# A nanobody against a DUF2867 domain

The target is a DUF2867 domain-containing protein from an Oceanospirillaceae bacterium. Its site combines strand residues, hydrophobic and polar, with charged loops near the N-terminus and further along the chain. The binder is a nanobody of 117 residues, numbered sequentially rather than by an antibody scheme.

Target sequence: MPFSIKSKDIPSDFYLCAKEQEPLYTDAFEFIGAKSQSIEAVYVGIFGVLTKWIVALMQLRNAMVKPFGFPVEQQIQIAPSLEAFDVGSKAGFLTIEHIDSSEVVAAAYDKHTDLWISVMEISKQVYRVSTLVNLKTSRAKSYMSLIKPLHKLVAKQSIISAAKHKRI

Starting binder: QVQLQESGGGLVQPGGSLRLSCAASGSISNIDSVGWYRQAPGKQREPVAISTDPDSILYAEPVKGRFTISRDNAQNKVYLQMNSLKPEDTAVYYCWLKKYGSRSSSWGQGTQVTVSS

Modelled complex:
């Protein structure tokens, strides 16, 4: 069962640490993986297969934000395929921005927010899935408050589904 | 710079219990995570129980409900209570610690746990 972390500094030797700018939103979940595998494989295991109800939750998020003029993505995708997993690879509105042996970071940039989703191996087979959002406008702050519970639910359930189906 | 010393391993019958202890000394500040790993013969070292933040405890699936990690902050000790032990739990158990701001880990020397009838 992944565990939500209430407040956790990003370690300074991870790429994601340099991206924080106030005001910001962060969350993180940690879990023990069942097997040793590459960080790319962990990222794809979590986000590469979206179950019907996770897709429904993301569609609910899109319906909630459409009246406020935020972009909506009809093709819901968070990860590229493992075979096409390289810096610059795209998945929906996300682009893989950083890969090393212990960290993958996907990013999306627009006028309201800078968004990063990362998977870090903080110790052998112990992983942290983090979301970091720099909130660049007042509209972004209001939007983030509105969708925060849904965003956390999608992240948590992606990890649970991946563990249940032995992908992580 | 952090030294970790395990104790409490030994030989036990299936269904028995053991309590491992880990004493931490040296530069014990800014700790992110502490816990226990194990390595069975011919296998890779694997996590068993990890305590991140005071509110967060992770257990590997094979040990859930049987093992309990705990901490004595006053004595800088970490414990692993192992109940309902099985032959599959036979391994060298290592205390482990990681500080904030670093990818590097500190490890103990290990303590042998053998579960055999």
């Amino acid at each position: 069962m992944p565990f939500s972390i209430k407040s956790k500094d990003i370690p300074s030797d991870f790429y994601l640490c340099a991206k924080e700018q106030e005001p910001l939103y962060t969350d993180a979940f940690e879990f023990i993986g069942a097997k040793s595998q590459s960080i790319e494989a962990v990222y794809v295991g979590i986000f590469g297969v979206l179950t019907k109800w996770i897709v429904a939750l993301m569609q609910l998020r899109n319906a909630m934000v459409k009246p406020f003029g935020f972009p909506v993505e009809q093709q819901i995708q968070i990860a590229p395929s493992l075979e096409a997993f390289d810096v610059g690879s795209k998945a929906g509105f996300l682009t893989i921005e950083h890969i090393d042996s212990s960290e993958v970071v996907a990013a999306a940039y627009d006028k309201h927010t800078d968004l990063w989703i990362s998977v870090m191996e903080i110790s052998k087979q112990v992983y942290r899935v983090s979301t970091l959002v720099n909130l660049k406008t007042s509209r972004a702050k209001s939007y983030m408050s509105l969708i925060k519970p849904l965003h956390k639910l999608v992240a948590k359930q992606s990890i649970i589904s991946a563990a249940k189906h032995k992908r992580i | 710079q952090v030294q970790l010393q395990e104790s409490g391993g030994g030989l036990v019958q299936p269904g028995g219990s053991l309590r491992l202890s880990c004493a931490a000394s040296g530069s014990i500040s800014n700790i992110d995570s502490v816990g226990w790993y194990r390595q069975a013969p011919g296998k890779q070292r694997e996590p068993v129980a990890i305590s991140t933040d005071p509110d967060s405890i992770l257990y590997a699936e094979p040990v859930k409900g049987r093992f309990t990690i705990s901490r004595d902050n006053a004595q800088n000790k970490v414990y692993l209570q192992m109940n309902s032990l099985k032959p599959e739990d036979t391994a060298v158990y290592y205390c482990w610690l990681k500080k904030y701001g670093s990818r590097s880990s500190s490890w103990g020397q290990g303590t042998q746990v053998t579960v055999s009838s």

All structures and binding effects here are model predictions, and experiments might show otherwise.

At the outset, the binder's CDR2 lies against the target's F3, E30 to I32 and V126. Its framework Y37 meets the target's S123 and K124, while CDR3 reaches the target's D13, D100 and E103. Each step alters the working design, the best so far, and is compared with it. Changes are carried forward only when predicted binding improves.

## The charged patches and the N-terminal edge

Step 1. With D32P+D53N+S56L+R103S, predicted affinity decreases. The binder's D32 had formed salt bridges with the target's K8 and R128, whereas proline makes no steady contact. The binder's R103 had paired with the target's D100 and E103 and hydrogen-bonded to D13, which serine only grazes. L56 adds packing on the target's E30, probably too little to repay the lost charge pairs.

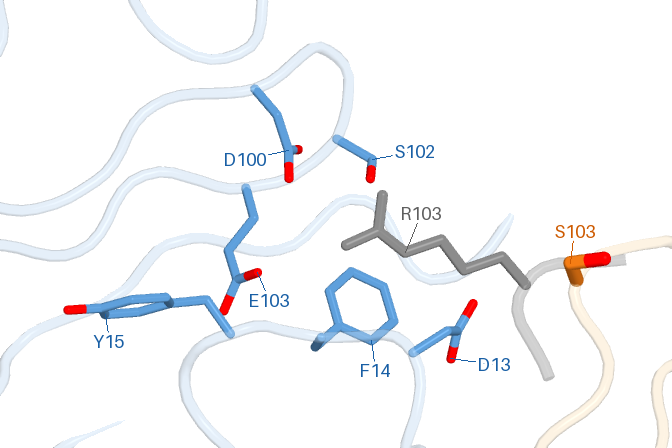
R103S beside the target's D13, F14, D100 and E103, with the old side chain gray, the new one orange and target residues blue. Only one of the repeated predictions is pictured each time, with dashes for its possible hydrogen bonds; the text counts only contacts that most of the models share.

Step 2. D32E+S56Y is predicted to weaken binding. The model cannot place this variant reliably, so its new contacts are unknown. Glutamate keeps the charge that paired with the target's K8 and R128 but extends its reach, while tyrosine adds bulk where serine rested on the target's F3. Either could disturb the fit.

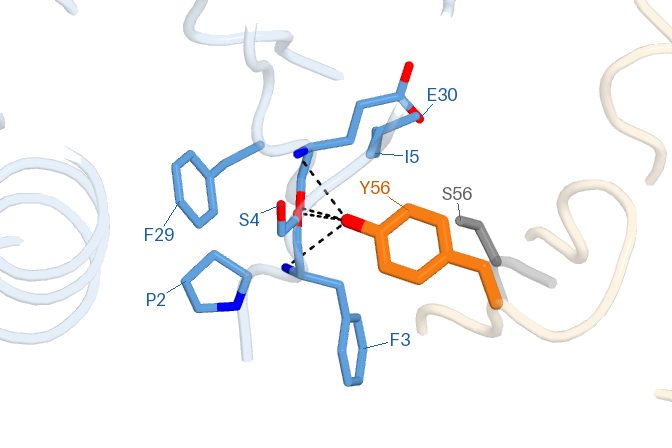
S56Y near the target's P2, F3, S4 and E30.

Step 3. Next comes S56R+L58A+K98R+Y100F, and computed affinity worsens greatly. No dependable pose emerges. The binder's L58 had spanned the target's E30, F31 and I32, a surface alanine is too short to cover. That is a plausible cause, though the other changes also alter residues touching the target's F3, I122 and K8.

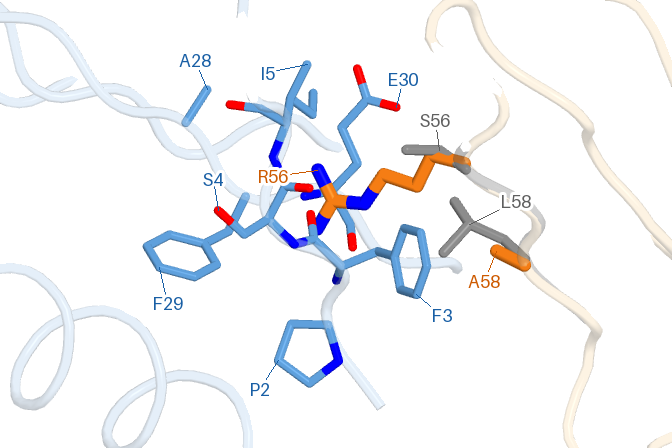
S56R and L58A laid onto the earlier pose, near the target's F3, F29 and E30.

## Along CDR3

Step 4. The prediction for K98W+S102H places it far below the working design. Its placement is uncertain. The binder's K98 had packed on the target's I122, and position 102 had skirted the target's P11 and D13. Rigid rings may not fit where a flexible lysine and a small serine did.

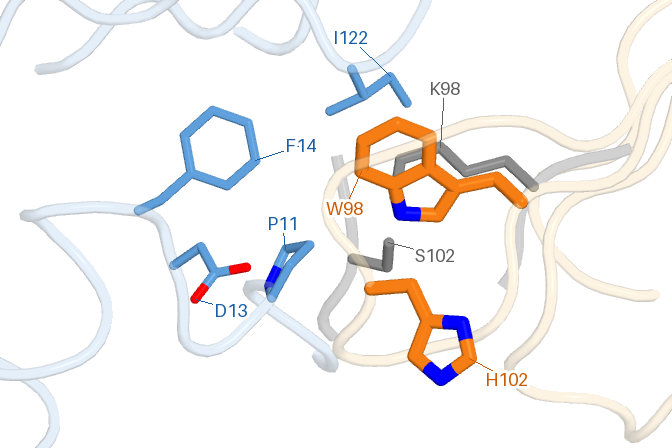
K98W and S102H with the target's P11, D13, F14 and I122.

Step 5. In silico, S102E+S105G should raise affinity. The contacts do not explain the gain. Both serines were peripheral, E102 only brushes the target's P11, and G105 has no steady partner. The binder's Y100 moves from the target's K8 to D9, while the W96 hydrogen bond to the target's S123 and the K98 packing on its I122 lapse. Both changes enter the working design.

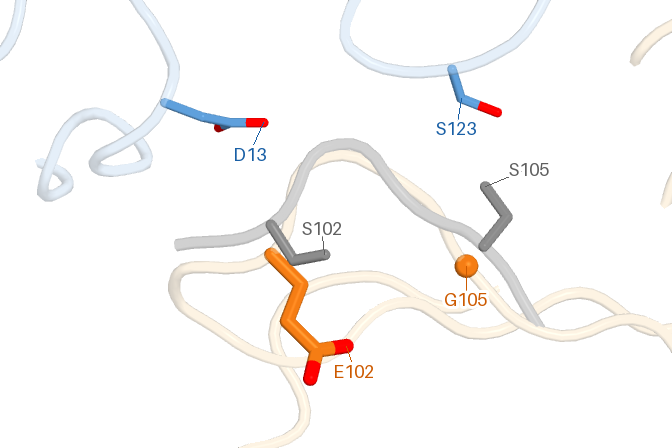
S102E and S105G with the target's D13 and S123.

## Across CDR2

Step 6. After D55N+S56E+I57T+E102D, predicted affinity is roughly maintained. Neutral N55 loses the salt bridge to the target's K6, and E56 leaves the target's F3 for a light touch on S4 and K6. The acid may partly replace the lost charge near that lysine. Positions 57 and 102 contribute little contact before or after. The working design stays as it is.

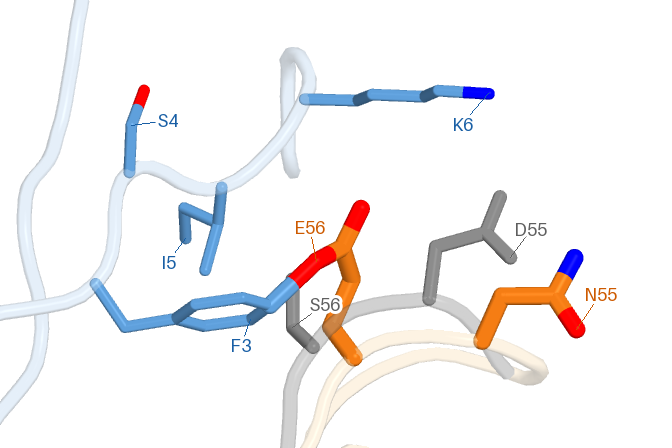
S56E and D55N along the target's F3, S4, I5 and K6.

Step 7. D53N+S56G+I57V+L58F is expected to weaken binding sharply. The variant finds no convincing pose. Of the binder residues replaced, D53 and I57 had only marginal contacts, while S56 and L58 packed against the target. Phenylalanine is hydrophobic like leucine, but its flat ring may suit the target's E30 to I32 stretch less well, and glycine may loosen the loop.

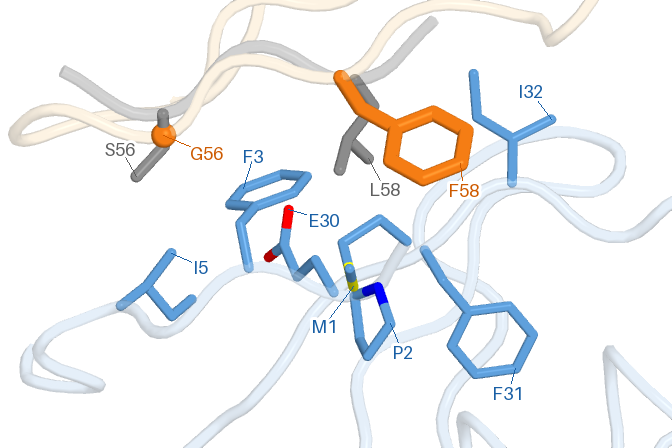
L58F and S56G near the target's F3, E30, F31 and I32.

Step 8. For S33L+S56K+Y59N+E102D, modelled affinity worsens greatly. The new contacts cannot be read with confidence. Lysine at 56 may be repelled by the target's nearby K6 and K8. The binder's S33 and Y59 had only grazed the target's K8 and I32, so their replacements might act through the nanobody's own shape.

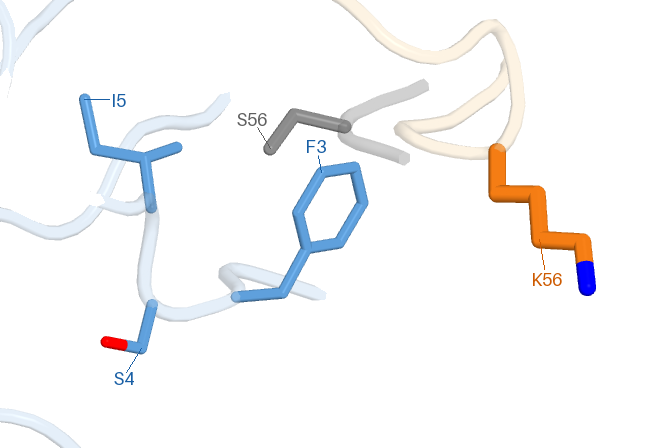
S56K laid onto the earlier pose, beside the target's F3, S4 and I5.

## CDR1 and its neighbouring loops

Step 9. The prediction puts S29Y+Y100S about level with the working design. Position 29 has no steady target contact in either form. Serine at 100 gives up tyrosine's hydrogen bond and packing with the target's D9, which suggests that this contact is dispensable. Neither change is kept at this step.

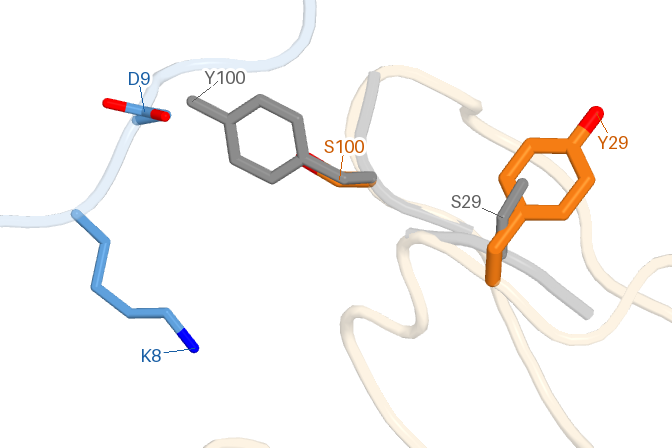
Y100S and S29Y with the target's K8 and D9.

Step 10. In the model, S33T+P54V+Y100S+S104P should raise affinity. The binder shifts on the target. V54 packs on the target's R128, where proline had no partner, and T33 brushes the target's I122. S100 and P104 make no steady contact.

The binder's D53 now pairs with the target's R128, and its K98 with the target's D13. These salt bridges may outweigh two costs: D53 approaches the target's like-charged E30, and the binder's T52 loses its hydrogen bond to that glutamate. No single change can be credited, and all four are carried forward.

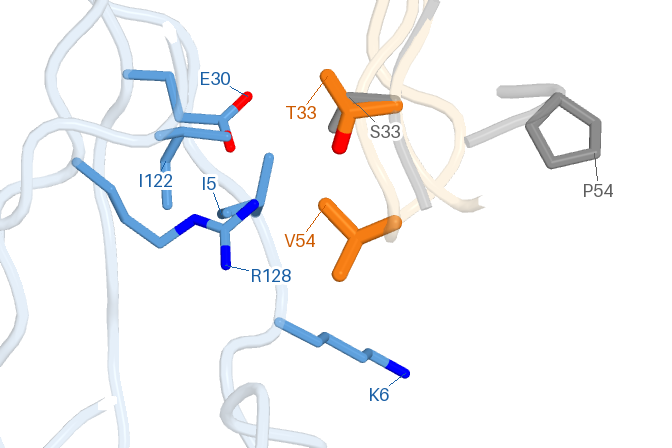
P54V and S33T, with the old binder laid onto the new pose, near the target's E30, I122 and R128.

Step 11. Following T52Y+G101N, predicted affinity decreases steeply. No reliable pose remains. The binder's T52 had sat lightly against the target's E30 and R128, perhaps with no room for a ring. Its G101 had made a backbone hydrogen bond to the target's D13, which may depend on a conformation that glycine adopts most easily.

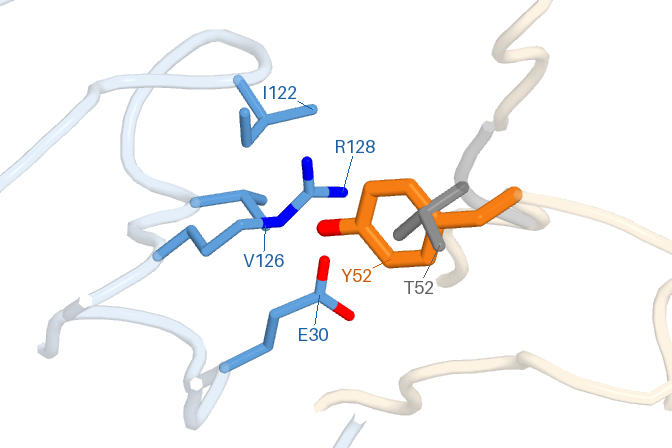
T52Y laid onto the earlier pose, among the target's E30, I122, V126 and R128.

Step 12. T52I+D53Y+L58Y+K98R is computed to weaken binding greatly. The model offers no trustworthy placement. Tyrosine cannot keep the salt bridge from the binder's D53 to the target's R128, isoleucine lacks threonine's hydroxyl, and another ring replaces leucine over the target's E30 to I32. Arginine preserves the charge facing the target's D13, but with a different shape.

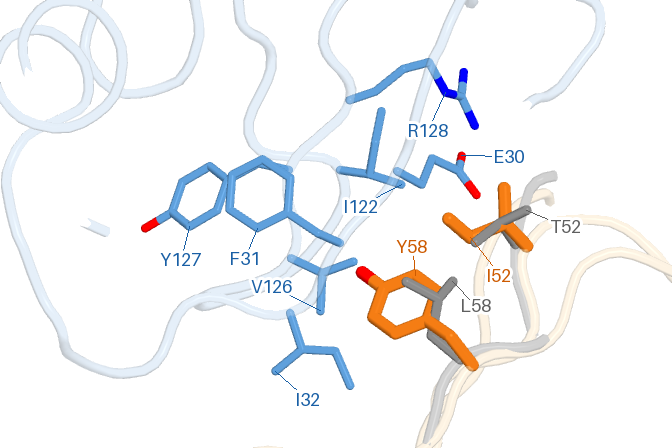
L58Y and T52I laid onto the earlier pose, near the target's E30, F31, I32 and V126.

Step 13. With S29Y+I31N, expected affinity improves. Neither position contacts the target steadily before or after, so the effect is probably indirect. The binder's T52 regains its hydrogen bond to the target's E30. Its D53 leaves the target's E30 and R128 to pair with K8, which also accepts the binder's S56 as a hydrogen-bond partner. V54 loses its packing on the target's R128.

Relief of the acid–acid repulsion may help. S29Y appeared in step 9 without a gain, which hints at I31N, but the background differs. Both changes join the working design.

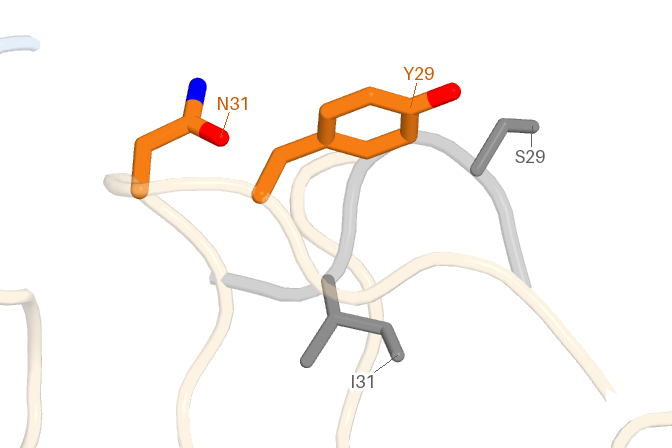
S29Y and I31N, with the old binder laid onto the new pose and no target residue close enough to draw.

## The strand face and its borders

Step 14. The prediction for T52K+D53W+L58Y+G101R places it far below the working design. The pose is unresolved. Larger side chains replace four binder residues with defined partners on the target: T52 with E30 and I122, D53 with K8, L58 with E30 to I32, and G101 with D13. Crowding is plausible, and even a lysine that could pair with the target's E30 does not rescue the combination.

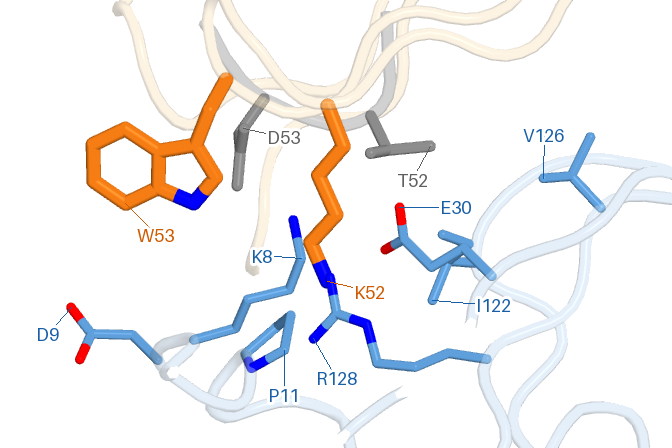
D53W and T52K laid onto the earlier pose, near the target's K8, E30, I122 and R128.

Step 15. In silico, T33L+Y59L should lower affinity greatly. L33 packs on the target's I122, which threonine only grazed, and L59 remains marginal. The binder's L58 gains contact with the target's P2, but its W96 loses the target's K124. The extra hydrophobic contact may come at the cost of the fit nearby, though these differences hardly explain so large a fall.

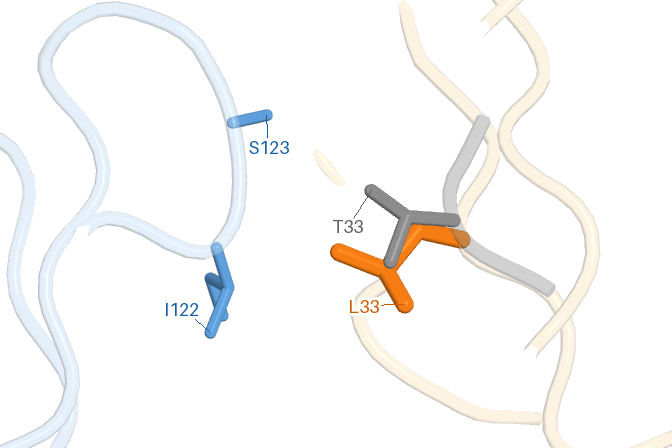
T33L beside the target's I122 and S123.

Step 16. After D55N+S56H+Y59H+G101S, predicted affinity decreases sharply. Hydrogen bonds disappear between the binder's 55, 56 and 101 and the target's K6, K8 and D13, respectively, and the binder's W96 leaves the target's K124. H59 still only skims the target's I32. H56 packs on the target's F3 and I5, and the binder's R103 gains the target's F14 and E103, but these contacts apparently do not compensate.

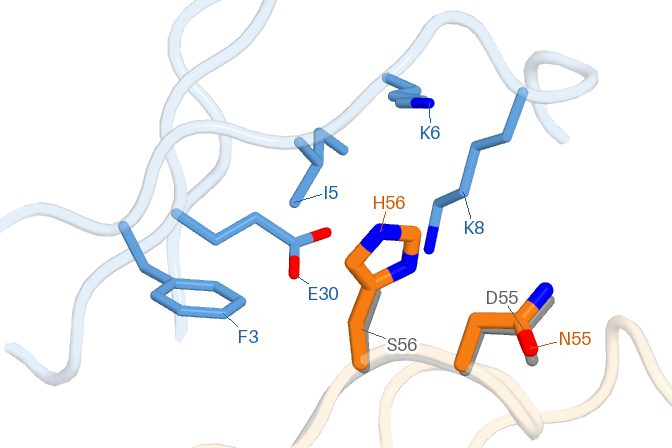
S56H and D55N near the target's F3, I5, K6 and K8.

## The interface as a whole

The best design is the one from step 13, carrying S29Y+I31N+S33T+P54V+Y100S+S102E+S104P+S105G. It is predicted to bind far better than the start, with a confidently modelled interface.

Final binder: QVQLQESGGGLVQPGGSLRLSCAASGSIYNNDTVGWYRQAPGKQREPVAISTDVDSILYAEPVKGRFTISRDNAQNKVYLQMNSLKPEDTAVYYCWLKKSGERPGSWGQGTQVTVSS

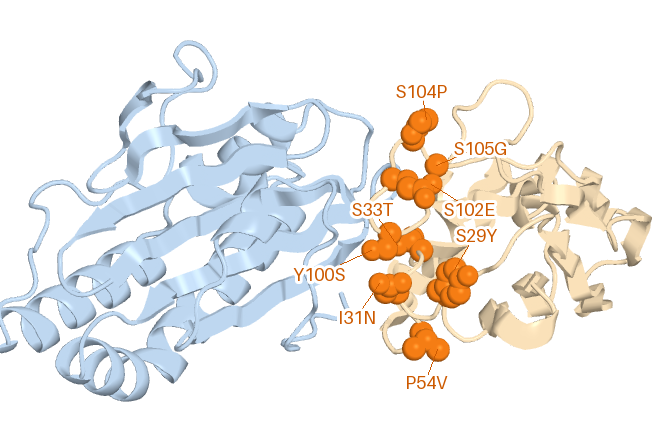
The final complex, with the target pale blue, the binder pale orange and side chains that differ from the start as orange spheres.

The predictions favor keeping the central contacts while varying their surroundings, since none of the retained changes is itself a main contact in the final complex. On the target's strands, they favor leucine at binder position 58 over E30 to I32, and a small hydroxyl-bearing threonine at 52 for E30. The binder's P47 and I50 cover the target's I32, Q125 and V126, while its aromatic Y37, W96 and W107 gather around K124, with Y37 and W96 hydrogen-bonding to S123. These last five binder positions were never varied.

The target's loops call for complementary charge and hydrogen bonds. The binder's D53, D55 and S56 serve the target's K6 and K8. Its K98, G101 and R103 converge on the target's D13, with R103 also reaching D100.

The predictions disfavor combinations that replace the binder's T52, D53, L58, Y59, K98 or G101, put leucine at 33, or place a basic or bulky hydrophobic residue at 56. Because the changes always came in groups, these cautions apply more firmly to the combinations than to any one residue.